Recognition of a HipA-like domain by a minibinder

The target is a HipA-like C-terminal domain-containing protein from Bacillales. Its binding site is a mostly helical surface, with nonpolar side chains flanked by charged ones. The binder has 74 residues.

Target sequence: MIDTSLWKRDEKSQASGTRAKFWLLEPETDLKSPTRHLFKVPTEGTGGHWAEFIASEVGMRLGFNTAEVRLAEHKGMIGTISKNFRVKAEELYEGGDLFLAQFENFDRRSLTYYELPHIIDILSAYDLEKAFVTVPVYDAIIANNDRHCDNWGVLSGPKGIRLTPIYDNGSSLGFNETREKK

Starting binder sequence: MDDFADLLSFLLSSDDDDDDDDSSSKKEFKRRLQKVLKEVMKLLGDEDGKITLGPNISIEQIGDDEFVLRFRLP

Initially, the binder's second helix runs along the target's Leu116, Pro117, Ile120 and the stretch from Glu129 to Ala143, while its strands reach Lys130, Val133, Thr134, Leu62 and Phe64. Each mutant is made from the running best binder and compared with it. All structures and binding changes are computational predictions, not observations.

1. Carrying Phe29→Tyr and Leu43→Ile, the binder is predicted to bind far worse than the starting design. Tyr29 adds a hydrogen bond to the backbone of target Ile141, and Ile43 keeps leucine's partners. However, binder Arg32 loses its hold on target Ala140 and Ala143, which may outweigh the new bond.

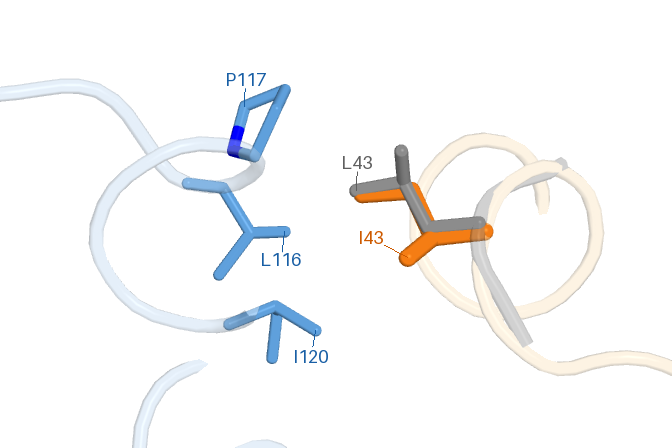
Leu43→Ile beside target Leu116, Pro117 and Ile120, with the old side chain gray, the new one orange and target residues blue. These views use one predicted model apiece and draw its polar contacts as dashes; the text follows the consensus of the predictions, so the two can differ.

2. Introduced together, Leu43→Phe, Leu44→Gln and Leu53→Glu are a large predicted setback. No reliable binding arrangement emerges. Leu44 and Leu53 both cover target Val133, so polar replacements plausibly suit this greasy patch poorly.

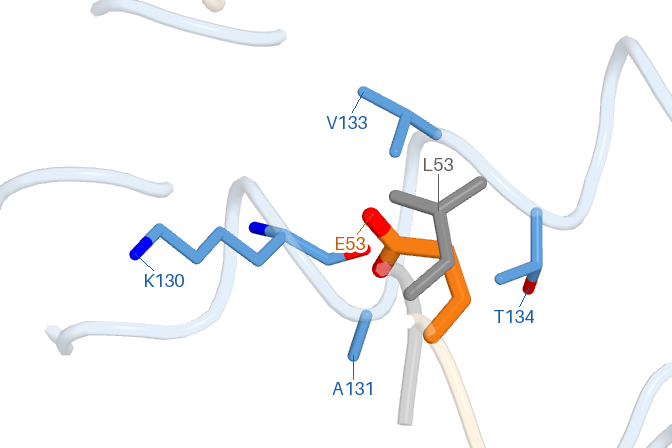
Leu53→Glu near target Lys130, Ala131, Val133 and Thr134.

3. The Leu33→Trp, Leu43→Val mutant is classed as strongly affinity-reducing in the model, and its placement is uncertain. Tryptophan may crowd target Ile141, while the shorter valine may not reach Leu116, Pro117 and Ile120.

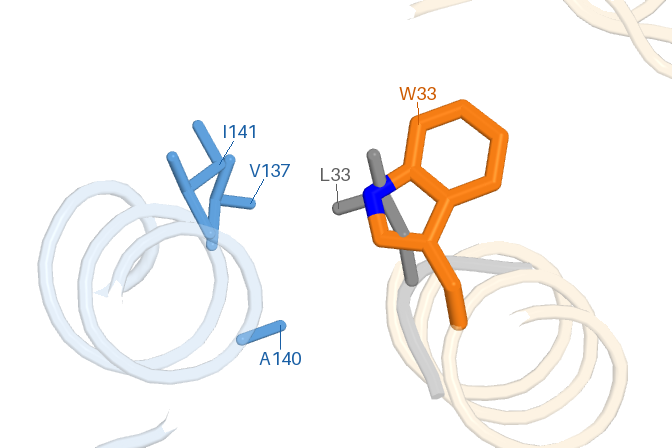
Leu33→Trp, laid onto the earlier pose, near target Val137, Ala140 and Ile141.

4. With Arg32→Gly, Leu33→His and Leu37→Tyr, predicted binding is much weaker. Glycine gives up arginine's contacts and may loosen the second helix. His33 takes over the hydrogen bond to the backbone of target Ala140, but binder residues 29 and 33 both leave Ile141. Position 37 still only grazes target Val137.

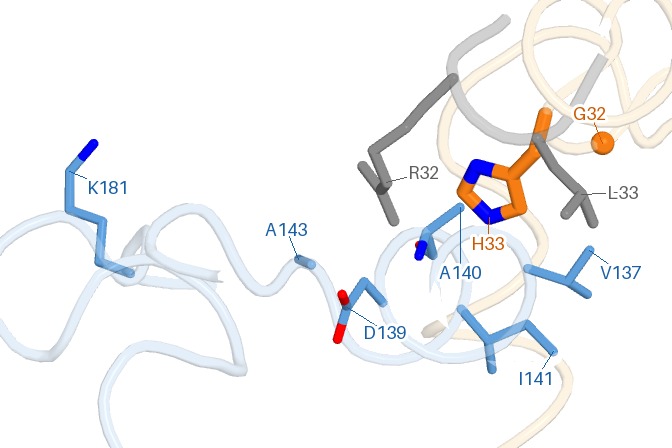
Leu33→His and Arg32→Gly near target Val137, Asp139, Ala140, Ile141, Ala143 and Lys181.

5. Arg32→Phe with Leu44→Phe is a severe setback for computed binding, leaving no dependable model of the complex. Phenylalanine cannot supply arginine's side-chain hydrogen bond, and a rigid ring may fit badly where Leu44 nestles among target Ile120, Glu129, Lys130 and Val133.

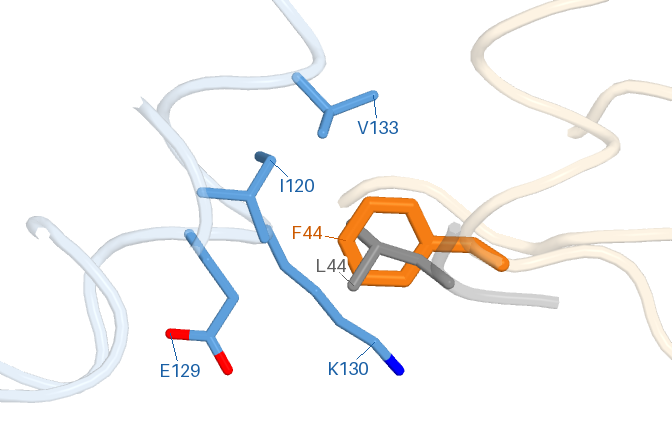
Leu44→Phe near target Ile120, Glu129, Lys130 and Val133.

6. The Thr52→Ala, Leu73→Met mutant is predicted to be affinity-reducing. Position 52 stays at the margin of target Lys130. Leu73, in the binder's tail, rests against target Leu62, whereas methionine merely brushes Arg61. Losing that hydrophobic contact is a plausible cause.

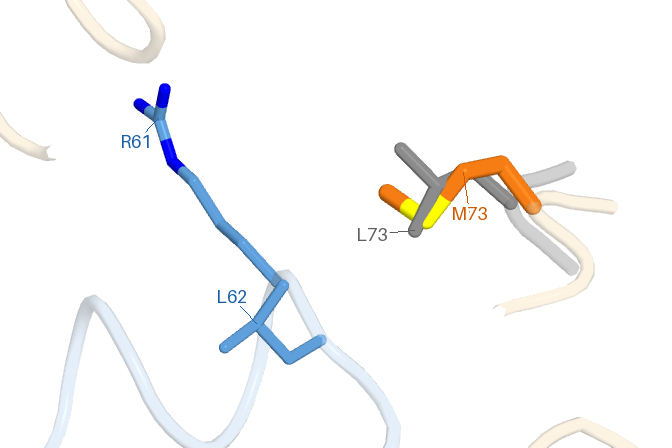
Leu73→Met beside target Arg61 and Leu62.

7. Carrying Gly54→Asn and Pro74→Gln, the binder is predicted to bind better and becomes the running best. Neither original residue holds a steady contact. Asn54, on the first strand, now hydrogen-bonds to the backbone of target Gly63. Gln74 lies against target Met60, Arg61 and Gly63 and forms a backbone-to-backbone hydrogen bond with Arg61. Unlike proline, glutamine has a backbone NH to donate, which may help, though the two mutations cannot be credited separately.

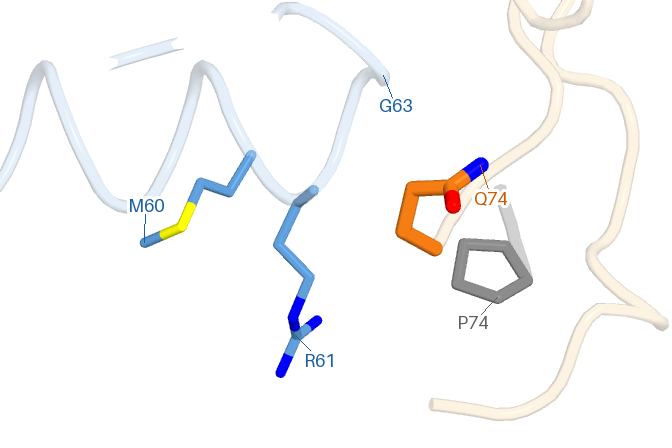
Pro74→Gln beside target Met60, Arg61 and Gly63, with the old binder laid onto the new pose.

8. Introduced into this binder, Leu8→Met, Glu39→Leu and Leu53→Tyr are a major predicted setback, with no trustworthy pose. Leu8 is peripheral, and Glu39 lies against target Leu116. Tyrosine may be too bulky for Leu53's place on target Val133 and Thr134, but the cause is unresolved.

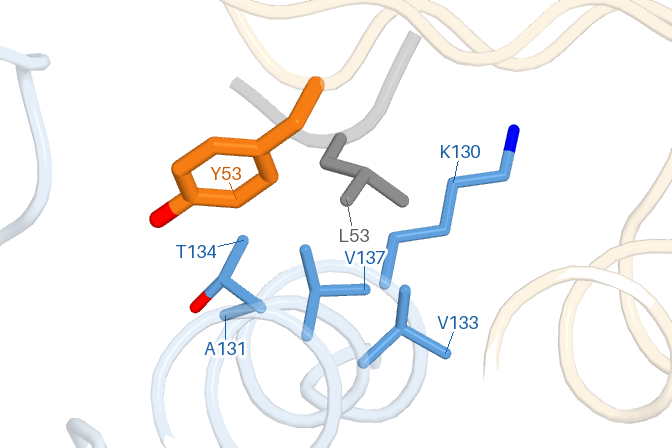
Leu53→Tyr near target Lys130, Ala131, Val133, Thr134 and Val137.

9. The Arg32→Tyr, Leu69→Thr mutant falls in the sharply affinity-reducing class by prediction. Tyr32 meets target Pro136 instead of Ala140 and Ala143, and the hydrogen bond disappears. Thr69, on the third strand, remains marginal. Binder Phe29 and Leu33 leave target Ile141 and Val36 leaves Val137, suggesting a poorly seated second helix.

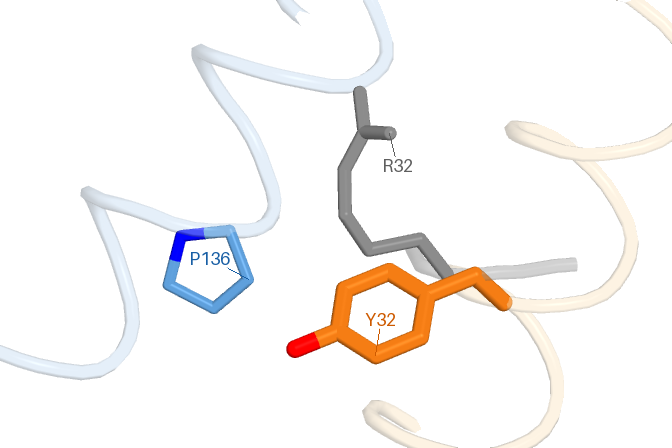
Arg32→Tyr beside target Pro136, with the old binder laid onto the new pose.

10. With Phe29→Leu, Val40→Ile and Leu43→Tyr, the binder is expected to bind better, and all three are carried forward. Leu29 touches target Ala143 in place of Ile141. Ile40 brings an extra carbon to target Val133, and Tyr43 covers Pro117 and Ile120 while releasing Leu116. Binder Arg32 shifts its hydrogen bond to the backbone of target Asn144, and Leu69 settles on Val137. A closer overall fit may explain the gain, but no mutation is isolated.

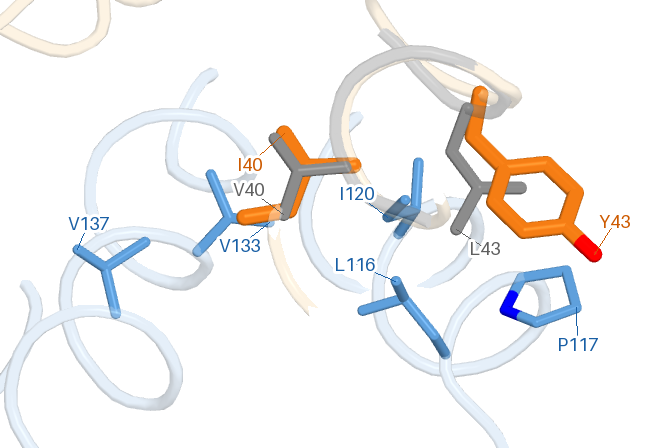
Leu43→Tyr and Val40→Ile near target Leu116, Pro117, Ile120, Val133 and Val137.

11. Together, Leu44→Thr, Leu53→Lys and Arg72→Lys set modelled binding back greatly. Lys53 gains a salt bridge and a backbone hydrogen bond with target Asp127 but abandons Val133 and Thr134. The short Thr44 scarcely reaches target Ile120 and Val133, and position 72 stays peripheral. The new polar bonds apparently cannot repay the lost hydrophobic packing.

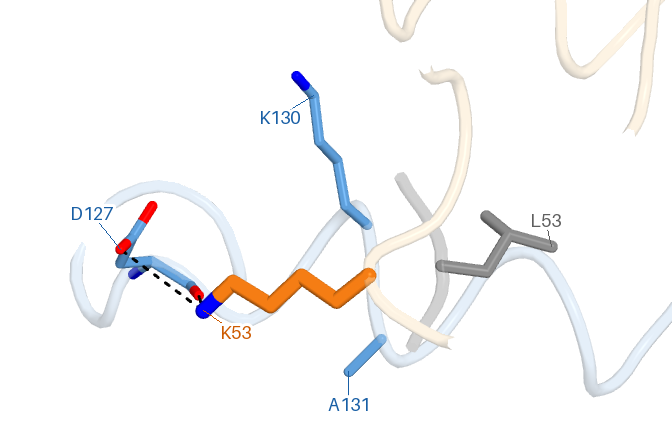
Leu53→Lys near target Asp127, Lys130 and Ala131, with the old binder laid onto the new pose.

12. The Asp18→Ser, Leu33→Thr, Thr52→Glu mutant is computed to be affinity-reducing. Loop position 18 has no stable contact, Thr33 still touches target Ala140, and Glu52 only skims Lys130. The pose shifts, however: binder Arg32 loses target Ala140 and Asn144, and binder Asn56 loses target Gly63.

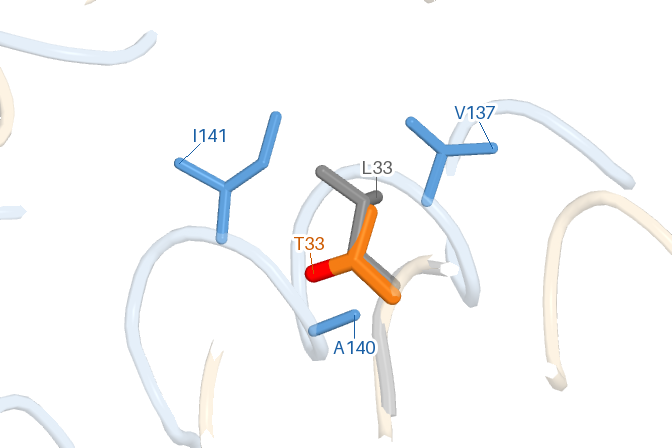
Leu33→Thr near target Val137, Ala140 and Ile141.

13. Carrying Lys26→Glu, Leu33→Thr and Thr52→Glu, the binder is predicted to bind worse than the running best. Position 26 makes no lasting contact with either charge, and positions 33 and 52 keep their partners. Binder Arg32 again loses its hydrogen bond, while Asn56 and Ile57 leave target Gly63, suggesting an indirect effect.

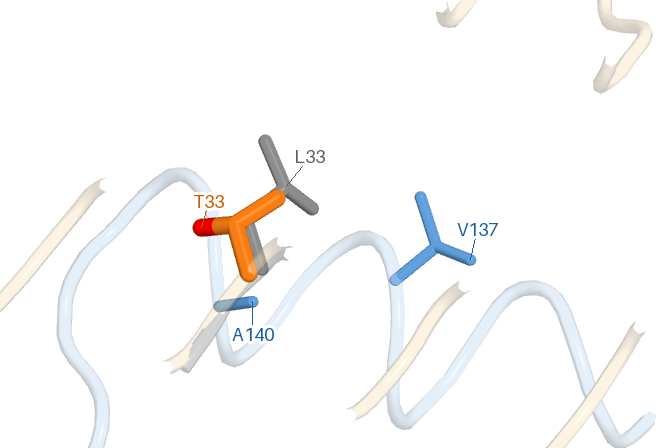
Leu33→Thr beside target Val137 and Ala140.

14. Introduced jointly, Val36→Tyr, Ile40→Gln and Leu73→Ala are a heavy predicted setback, and the binder cannot be placed with confidence. All three alter nonpolar contacts with the target: tyrosine may crowd Pro136 and Val137, glutamine puts an amide by Val133, and alanine probably falls short of Leu62.

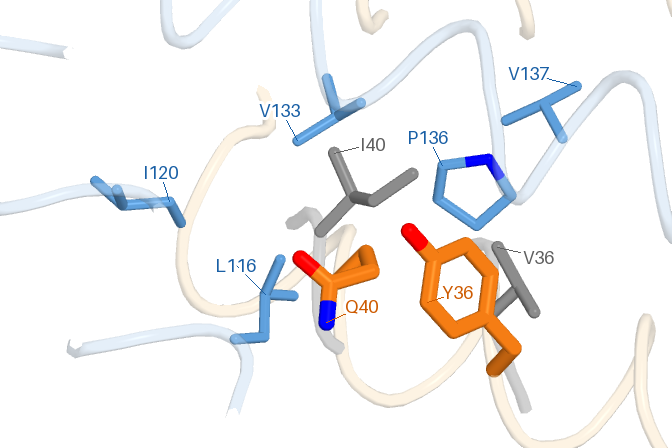
Val36→Tyr and Ile40→Gln, laid onto the earlier pose, near target Leu116, Ile120, Val133, Pro136 and Val137.

15. The Leu33→Thr, Thr52→Glu mutant has reduced predicted affinity, so this pair suffices without mutations at 18 or 26. Its own contacts persist, but binder Arg32 again loses target Ala140 and Asn144. Threonine, which favors helices less than leucine, may unsettle its neighbor, although Glu52 could equally be responsible.

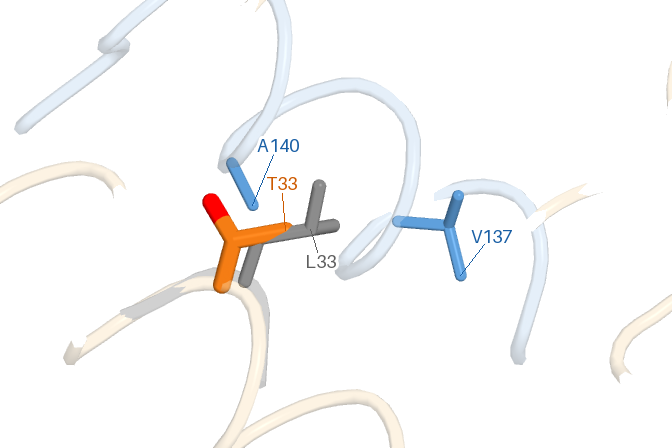
Leu33→Thr shown with target Val137 and Ala140.

16. With Ser14→Asp in a loop and Ser58→Ala on the second strand, expected binding is weaker. Neither position engages the target steadily, before or after. Binder Gln74 loses target Met60 and Arg61, including the hydrogen bond, but local contacts do not explain why.

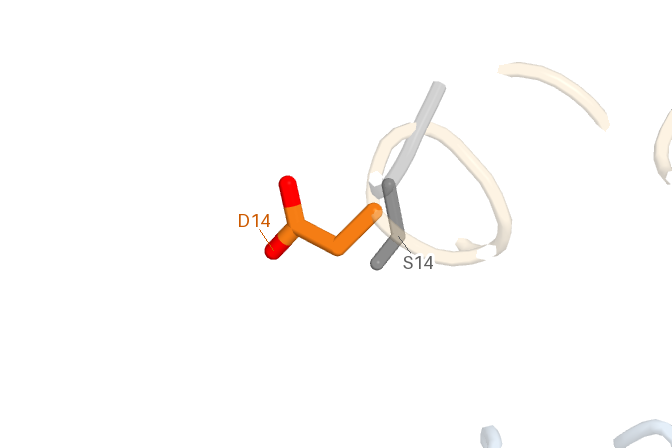
Ser14→Asp, with the old binder laid onto the new pose and no target residue close enough to draw.

The best design overall is mutant 10, which combines Phe29→Leu, Val40→Ile, Leu43→Tyr, Gly54→Asn and Pro74→Gln. It is predicted to bind better than the start, with a confidently modelled interface.

Final binder sequence: MDDFADLLSFLLSSDDDDDDDDSSSKKELKRRLQKVLKEIMKYLGDEDGKITLNPNISIEQIGDDEFVLRFRLQ

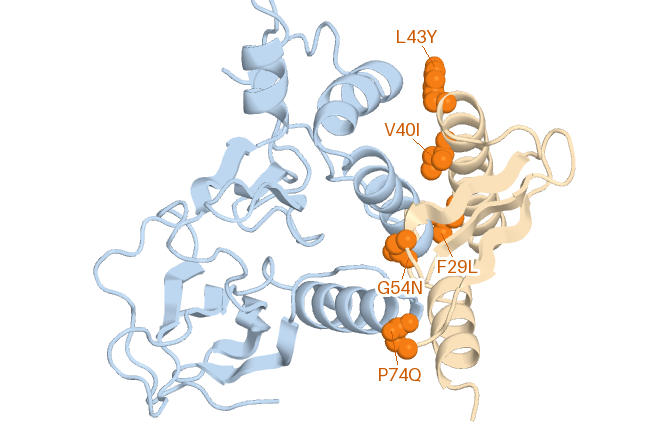
The final complex, with the target pale blue, the binder pale orange and side chains that differ from the start as orange spheres.

The predictions favor a hydrophobic center with hydrogen bonds to the target's backbone at its edges, though every mutation is tested in combination. At the center, they favor aliphatic side chains: binder Val36 on target Pro136 and Val137, and Ile40, Leu44 and Leu53 around Val133. Binder Tyr43 covers target Pro117 and Ile120, although a ring alone is no guarantee, since the Phe43 mutant fares poorly.

At one edge, the favored binder residues are Leu29, Leu33 and Arg32, the last bonding to target Asn144. At the other, binder Ile57, Phe71 and Leu73 cover the target's Leu62–Phe64 patch, while Asn54 and Gln74 bond to the backbone of Gly63 and Arg61.

The predictions disfavor replacing Arg32, shortening Leu73, putting polar or aromatic side chains at 44 or 53, and pairing Thr33 with Glu52. They also argue against trading central packing for a new salt bridge.